Nanobody mutants against shikimate kinase from Eubacteriales

Target, shikimate kinase: MKNIVLVGFMGSGKTTIGRLLSSAFTLDFLDTDALIEEKEQVSISDIFKYKGESYFRQSETNVLKSLLDEEKHSIILSTGGGMVLKDENVKLMKEIGMVIYLSASPQTIALRLENDTTRPLLEGKDKLEFITKLLEDRQKFYKNAADYIIHTDDKSLEEIIKEVEGIYEKTNGN
Starting binder, a nanobody: QVQLQESGGGLVQAGGSLRLSCAASGNNFSFEESGWYRQAPGKEREFVAAIFGGGITFYADSVKGRFTISRDNAKNTVYLQMNSLKPEDTAVYYCASSLHYYWGQGTQVTVSS

Co-folded model of the target and the binder:
């Protein structure tokens, strides 16, 4: 079975949608953040705190390399929101499988980040405008990485899964 | 641990300029975001400027056209060039990075009339 790689900003639904696709297609669900935490034996938050963002970004690259070296197949891989920031990671993800960008509006992202107590964002109008600019900055990286884009805001989970089914059937080589 | 250190604060006359610098310890480079915030006595901390991983910048309305954020990747340093300073710019300025994961201790900027 062809691998599926999910990219998108935090709050785009990658984990939820990824787990549902895993069940629908009988694919193994993997999450790069979980794989890093398993290898490092600490949380992502602790990695940032004690080792820094640069170390974490290298750990993301190393996870992708390991998946390729192991010749992993029949998986859905959920990736961290910053995975696409490095060109090397984009190349590795495209070698792993079909890359799908799960797109969500700034309003949806802002709402989901409102409950994040580890990295509080700006309040009110400045928060939404800040996230809008951040997504504008990030969107070119997600689009550059993606083979397909799914806009999620006005769709049920069932509709999103059917859209992925259609894409997956069109690209299934065997 | 990653630490951010601000520098370049001080006392300046209205209309003057200052350049703030923010350096991260351990050669840490932020891929996501770096920015500046400020807090005047008795007020809440407010957003000043941000520069994102792809190079897009964003400014608070009160500083647009006067302040410029920039990044020197070779030095792992973020700058805030503050021109045409006003007494209302007086505050402690804080550097933040990685979507507010890291914060500095702050540097005082005082703009006299």
């Amino acid at each position: 079975m062809k691998n599926i790689v999910l990219v998108g900003f935090m709050g785009s639904g990658k984990t939820t949608i990824g787990r549902l696709l895993s069940s629908a297609f009988t694919l193994d669900f993997l999450d790069t953040d979980a794989l890093i935490e398993e290898k490092e034996q600490v949380s992502i938050s602790d990695i940032f705190k004690y080792k820094g963002e640069s170390y974490f970004r290298q750990s993301e690259t190393n996870v992708l390399k390991s998946l390729l070296d192991e010749e992993k197949h029949s998986i859905i891989l959920s990736t961290g929101g910053g995975m696409v920031l490095k060109d090397e990671n984009v190349k590795l993800m495209k070698e792993i499988g079909m890359v799908i960008y799960l797109s969500a509006s700034p309003q949806t992202i802002a709402l989901r980040l409102e409950n994040d107590t580890t990295r509080p964002l700006l309040e009110g109008k400045d928060k939404l405008e800040f996230i809008t600019k951040l997504l504008e900055d990030r969107q070119k990286f997600y689009k550059n990485a993606a083979d397909y884009i799914i806009h999620t805001d006005d769709k049920s989970l069932e509709e999103i899964i059917k859209e992925v089914e259609g894409i997956y059937e069109k690209t299934n080589g065997n | 641990q990653v630490q951010l250190q601000e520098s370049g604060g001080g006392l300046v006359q209205a209309g003057g300029s200052l350049r703030l610098s923010c350096a991260a310890s351990g050669n840490n480079f932020s891929f996501e975001e770096s920015g500046w915030y400020r807090q005047a006595p008795g007020k809440e901390r407010e957003f000043v400027a941000a520069i994102f991983g792809g190079g897009i910048t964003f400014y608070a309305d009160s500083v647009k056209g006067r302040f410029t954020i920039s990044r020197d990747n070779a030095k792992n340093t973020v700058y805030l060039q503050m021109n045409s300073l006003k007494p209302e710019d007086t505050a402690v300025y804080y550097c933040a990075s990685s979507l507010h994961y890291y914060w500095g201790q702050g540097t005082q900027v005082t703009v006299s009339s």

Residues are numbered sequentially along each chain, not by an antibody scheme. No measured affinities stand behind what follows; the structures and the verdicts on binding are all computed predictions.

The site on the target is mostly helical. Its greasy side chains are Phe48, Leu85, Leu121, Leu122, Phe130, Leu134 and Phe141, and charged ones lie among them: Glu53, Arg57, Glu129, Lys133, Asp137, Arg138 and Lys140. In the starting model, the binder's CDR1 loop lies near Glu53 and Arg57, CDR2 runs along Phe130 and Asp137, and CDR3 reaches Phe48. Each mutant below is built on the best design so far, which at first is the starting binder.

1. F52W/G54K, both in CDR2. The binder bearing F52W/G54K is predicted to fall far short of the best design so far, which stays unchanged. Phe52 packs against the target's Phe130, Lys133, Leu134 and Asp137, while Gly54 makes backbone hydrogen bonds to Asp137 and Lys140. The mutant's modelled pose is too uncertain to say what replaces these contacts. One possible problem is charge, since Lys54 would sit near the target's Lys140. The two mutations are not separated.

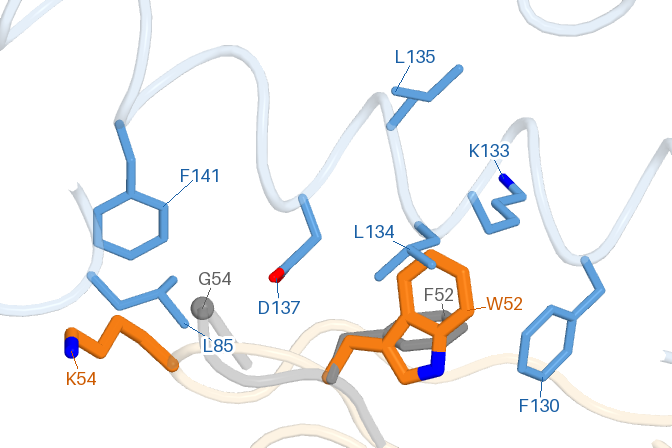
Close-up of F52W/G54K, laid onto the earlier design's pose, with the target's Phe130, Lys133, Leu134, Asp137 and Phe141; old side chains are gray, new ones orange and target residues blue. Each close-up shows one of several predicted models, with close polar atoms joined by dashes; a bond that most other predictions lack is treated as absent in the text.

2. L99Q/Y102N, both in CDR3. Relative to the best design so far, this pair makes the nanobody a much poorer predicted binder, and it is dropped. Leu99 packs on the target's Phe130 and Leu134. Tyr102 packs on Phe48 and hydrogen-bonds to its backbone. The new pose can't be trusted in detail, but both mutations put a smaller or more polar side chain against greasy residues, which probably costs contact.

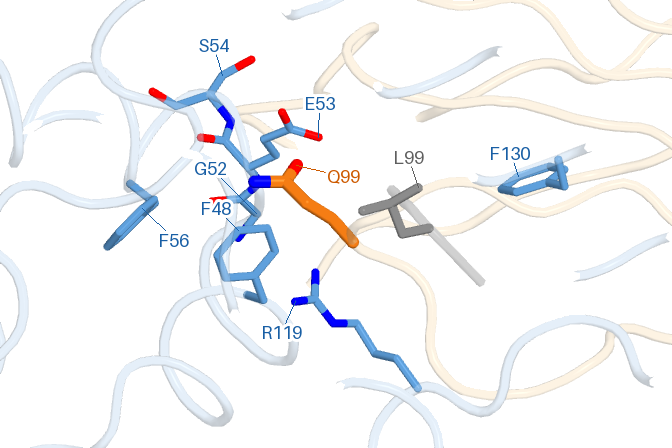
Close-up of L99Q, laid onto the earlier design's pose, with the target's Phe48, Glu53, Arg119 and Phe130.

3. F31I/G53L, in CDR1 and CDR2. For this variant the predicted affinity declines, so the best design so far stands. Phe31 packs across the target's Glu53, Ser54, Arg57 and Lys86, and its backbone hydrogen-bonds to Glu53. Gly53 makes a backbone hydrogen bond to Asp137. The model doesn't place the replacements reliably. Isoleucine lacks the flat aromatic ring of Phe31, which may matter, but Leu53 could equally be at fault.

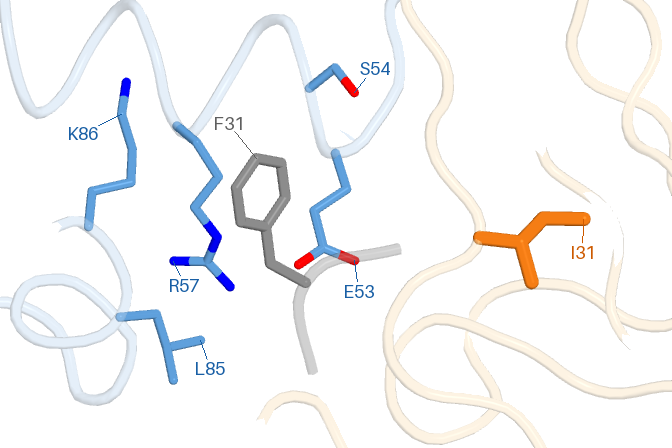
Close-up of F31I, laid onto the earlier design's pose, with the target's Glu53, Ser54, Arg57, Leu85 and Lys86.

4. E32Y, in CDR1. On its own, this change is predicted to hurt binding, and it is not kept. Glu32 forms salt bridges with the target's Arg57 and Arg138, though it also sits close to the like-charged Glu53. Tyr32 makes only slight contact with Glu53 and Arg57. The whole pose shifts: Glu33 picks up a salt bridge with Arg138 and Lys64 one with Glu129, while Ser30 and Phe31 lose their hydrogen bonds to Glu53. The likeliest reason is that lost charge pairing isn't repaid by a tyrosine with so little to pack on.

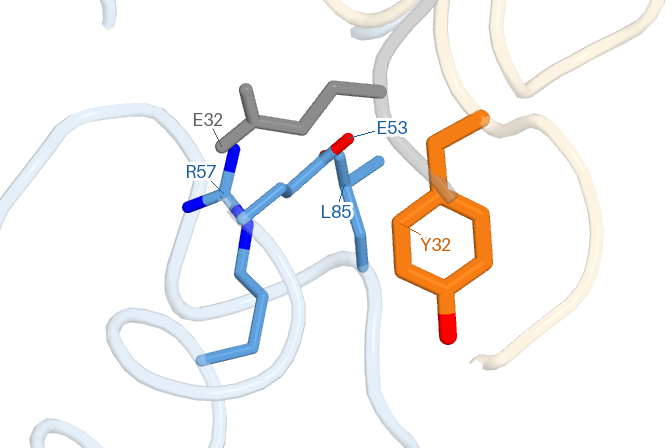
Close-up of E32Y, with the old binder laid onto the new pose and the target's Glu53, Arg57 and Leu85 drawn.

5. G53N/F58Y, both in CDR2. Predicted target affinity versus the best design so far: far lower. The mutant is set aside. Gly53 offers its backbone hydrogen bond to Asp137, and Phe58 packs on the target's Glu129, Phe130 and Lys133. With no dependable pose for the mutant, the contacts don't explain the drop, nor do they show which mutation is responsible.

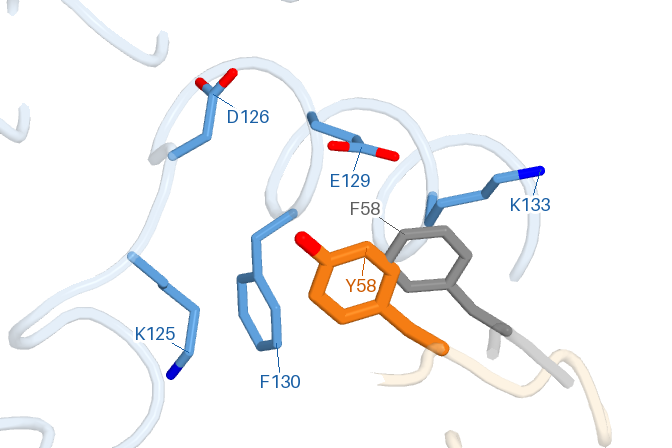
Close-up of F58Y, with the target's Lys125, Asp126, Glu129, Phe130 and Lys133.

6. F29D/G53F, in CDR1 and CDR2. If I had to sum up the prediction in a word, it'd be "better", and both mutations are carried forward. Asp29 keeps the backbone hydrogen bond to Ser54 that Phe29 made. Phe53 gives up glycine's backbone bond to Asp137 but packs on the target's Leu85 and Phe141. Elsewhere, Ser30 and Phe31 lose hydrogen bonds to Glu53. A greasy aromatic ring suits Leu85 and Phe141, so Phe53 plausibly helps, though the share due to Asp29 is unknown.

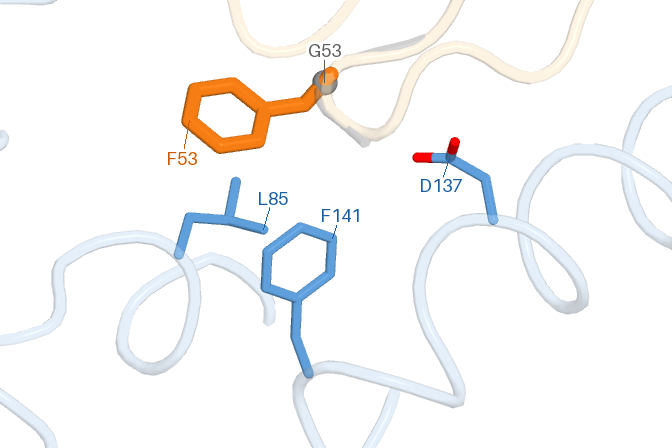
Close-up of G53F, with the target's Leu85, Asp137 and Phe141.

7. G55L/Y101K, in CDR2 and CDR3. The binder bearing this pair is predicted to underperform the best design so far badly, and neither mutation is kept. Gly55 makes a backbone hydrogen bond to Asp137, and Tyr101 packs on the target's Ser45, Phe48 and Arg119. The mutant's pose is unreliable. Lysine has no ring to lay on Phe48 and would bring positive charge near Arg119, a likely handicap, but Leu55 may be to blame as well.

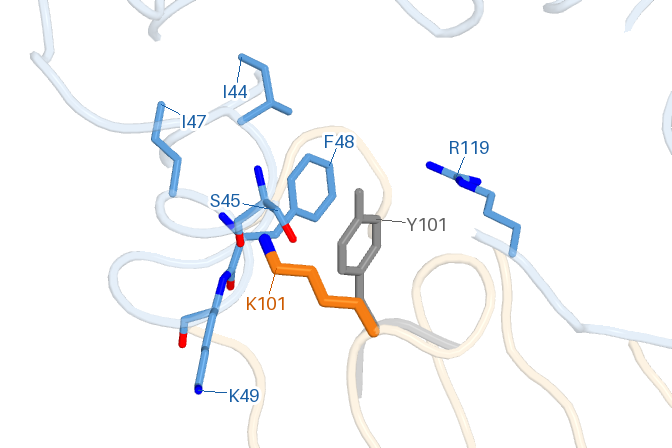
Close-up of Y101K, laid onto the earlier design's pose, with the target's Ser45, Phe48, Lys49 and Arg119.

8. G55L/Y102F, again in CDR2 and CDR3. Relative to the best design so far, this makes a far poorer predicted binder, and the design is unchanged. Tyr102 packs on Phe48, and its side chain hydrogen-bonds to the backbone of Phe48 and Glu53. The modelled pose is again not dependable. Phenylalanine keeps the ring but has no hydroxyl, so it can't make those hydrogen bonds. Leu55 is the mutation shared with the previous mutant, which casts suspicion on it without proving anything.

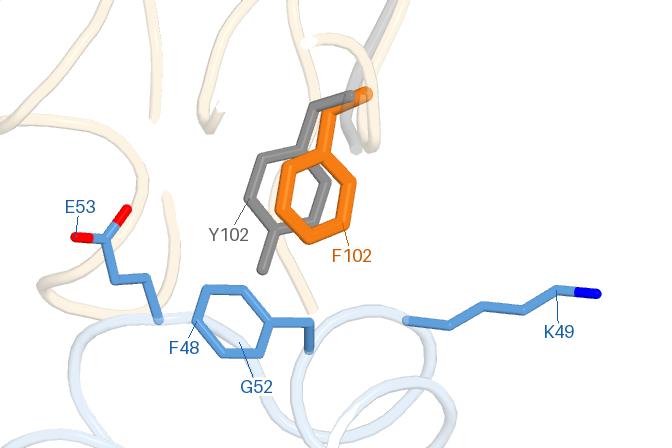
Close-up of Y102F, laid onto the earlier design's pose, with the target's Phe48, Lys49, Gly52 and Glu53.

9. D29T/G54E, in CDR1 and CDR2. For this variant the predicted affinity drops sharply, and it is discarded. Yet the contacts look good: Thr29 keeps the backbone hydrogen bond to Ser54, and Glu54 keeps the one to Asp137 while packing on Asp137, Lys140 and Phe141 and forming a salt bridge with Lys140. Ile56 does lose its backbone bond to Asp137. These changes don't account for so large a loss, though placing Glu54 against the like-charged Asp137 may be part of it.

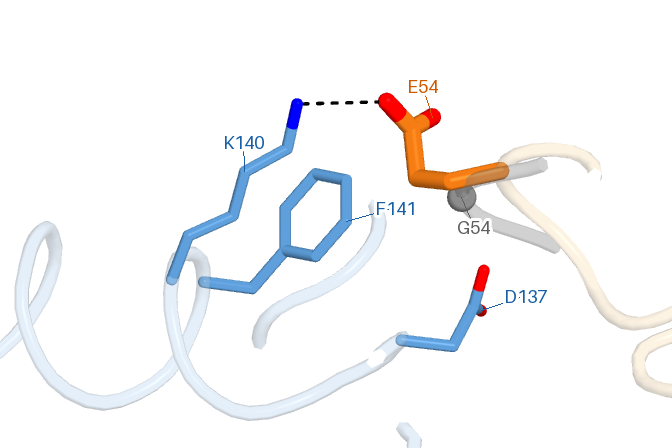
Close-up of G54E, with the target's Asp137, Lys140 and Phe141.

10. I56A, in CDR2. This single mutation is predicted to hurt binding severely, so Ile56 stays. Ile56 packs on the target's Glu136 and Asp137 and makes a backbone hydrogen bond to Asp137. Ala56 keeps the bond and some packing on Asp137 but loses Glu136. Contacts also disappear elsewhere: Glu33 with Phe130, Ser98 with Phe48, and Leu99 with Leu134. The smaller side chain probably leaves this part of the interface underfilled.

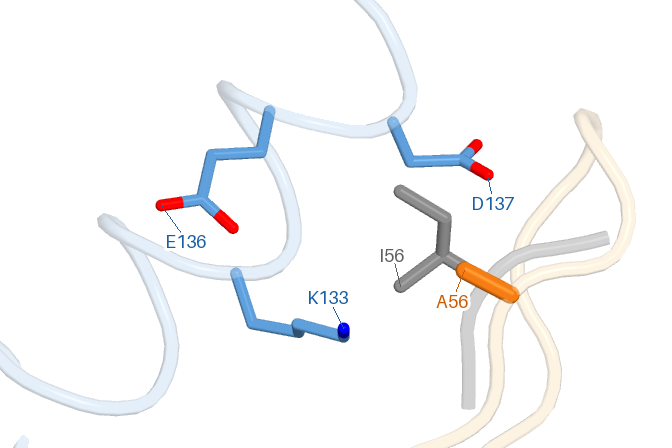
Close-up of I56A, with the target's Lys133, Glu136 and Asp137.

11. E32Y/F58A, in CDR1 and CDR2. Predicted target affinity versus the best design so far: higher. Both mutations are carried forward. Glu32 had salt bridges with Arg57 and Arg138; Tyr32 now packs on the target's Glu53, Arg57 and Leu85, and Glu33 takes up the salt bridge with Arg138. Ala58 touches only Lys133, where Phe58 also reached Glu129 and Phe130. E32Y alone lowered the prediction in the starting binder, where Tyr32 was poorly packed, so its better packing here may matter. F58A has not been isolated.

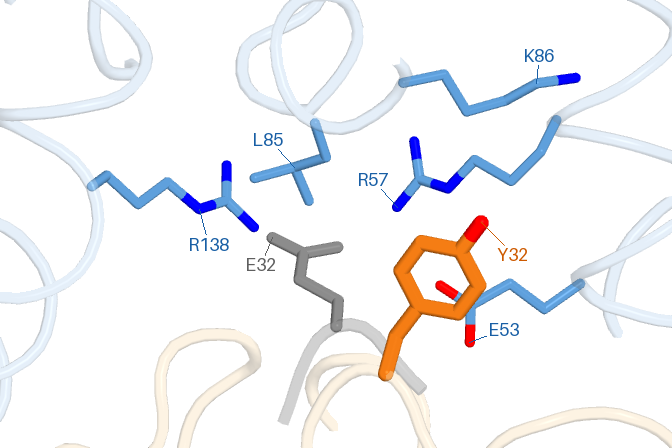
Close-up of E32Y, with the target's Glu53, Arg57, Leu85, Lys86 and Arg138.

12. D29R/E33S, both in CDR1. One word for the prediction would be "worse", and by a wide margin; the best design so far is kept. Asp29 hydrogen-bonds to Ser54, and Glu33 forms a salt bridge with the target's Arg138, although it also lies near the like-charged Asp137. The mutant's pose is too uncertain to read. Serine carries no charge to pair with Arg138, a plausible cost, but Arg29 can't be cleared.

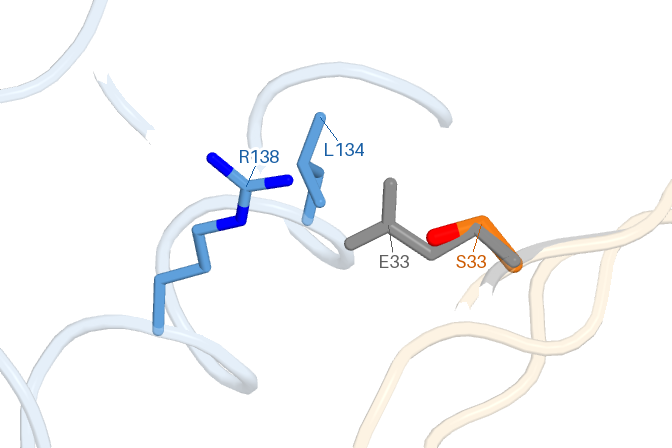
Close-up of E33S, laid onto the earlier design's pose, with the target's Leu134 and Arg138.

13. S98G, in CDR3. The binder bearing S98G is predicted to perform about as well as the best design so far, which is retained. Ser98 packs on Phe48 and hydrogen-bonds to Glu53; Gly98 has only marginal contact with either. His100 gains packing on Pro120, while Tyr37 and Trp103 lose contact with Leu121. The serine side chain appears to contribute little overall.

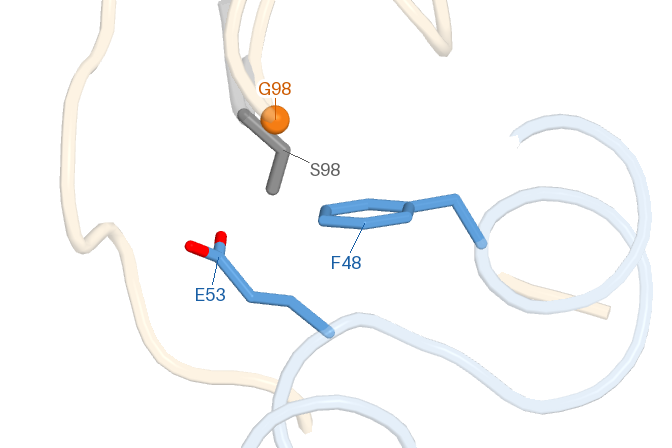
Close-up of S98G, with the target's Phe48 and Glu53.

14. Y32D/S98G, in CDR1 and CDR3. Relative to the best design so far, this pair gives a poorer predicted binder, and it is not adopted. Asp32 forms salt bridges with Arg57 and Arg138 and a backbone hydrogen bond to Glu53, but it loses tyrosine's packing on Leu85 and puts a negative charge close to Glu53. Glu33 also loses its salt bridge with Arg138. Since S98G alone is neutral, Y32D probably carries the loss.

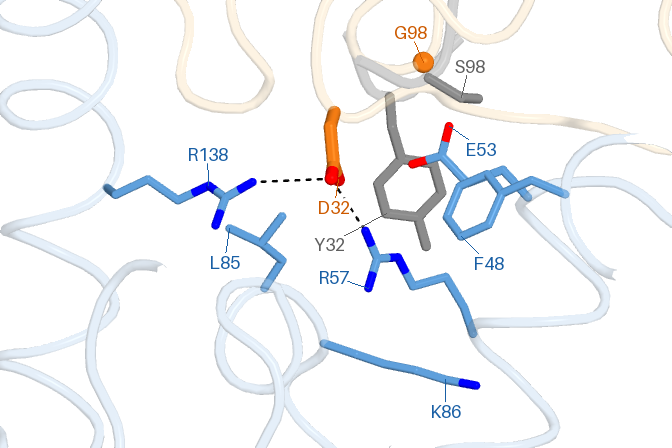
Close-up of Y32D/S98G, with the target's Phe48, Glu53, Arg57, Leu85 and Arg138.

15. G54A, in CDR2. For this variant the predicted affinity improves, and the mutation is carried forward. Ala54 keeps glycine's backbone hydrogen bond to Asp137 and adds packing on the target's Phe141. Tyr32 also gains a backbone hydrogen bond to Glu53. A small greasy side chain beside Phe141 is a reasonable explanation.

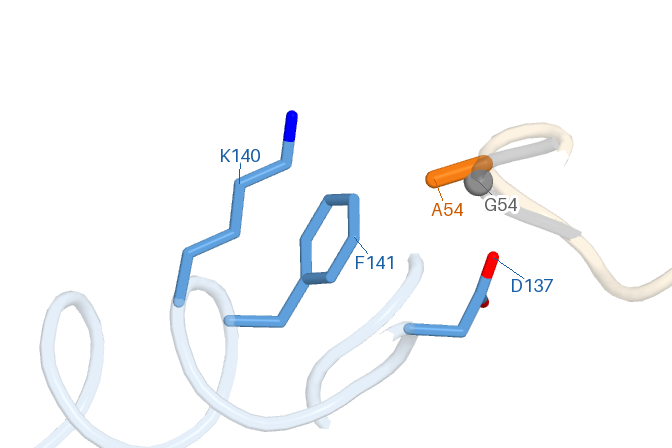
Close-up of G54A, with the target's Asp137, Lys140 and Phe141.

This last mutant is the overall best. It differs from the starting binder by F29D, E32Y, G53F, G54A and F58A, and is predicted to bind far better.

Final binder: QVQLQESGGGLVQAGGSLRLSCAASGNNDSFYESGWYRQAPGKEREFVAAIFFAGITAYADSVKGRFTISRDNAKNTVYLQMNSLKPEDTAVYYCASSLHYYWGQGTQVTVSS

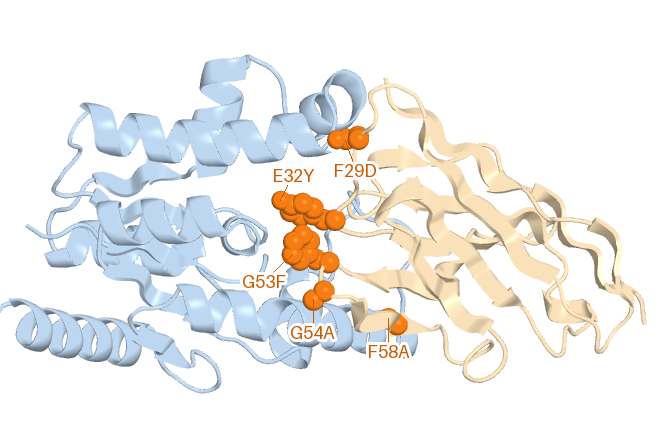
The whole final complex, with the target in pale blue, the binder in pale orange, and the side chains that differ from the start as orange spheres.

What does this target want from a binder? The predictions favor a CDR2 that is greasy but carefully sized. Position 53 does well with phenylalanine against Leu85 and Phe141, though that gain came alongside F29D. Position 54 favors alanine; lysine and glutamate there both appeared in much poorer pairs. Position 56 needs the bulk of isoleucine, the clearest single result. Position 58 tolerates alanine in the final setting, so a large ring isn't essential there. Gly55 is best left alone, since leucine failed in both pairs that carried it, and Phe52 is also worth keeping, with less certainty.

In CDR1, position 32 favors a tyrosine that can pack on Arg57 and Leu85, but its value depends on the surrounding design. Glu33 is worth keeping as a partner for Arg138, and Asp29 serves well beside Ser54. In CDR3, the safer choice is to keep Tyr101 and Tyr102 against Phe48, with the hydroxyl of Tyr102 likely useful, while position 98 is permissive. Avoid adding negative charge near Glu53 or Asp137 or positive charge near Lys140 or Arg119, and don't count on a new salt bridge to make up for lost packing.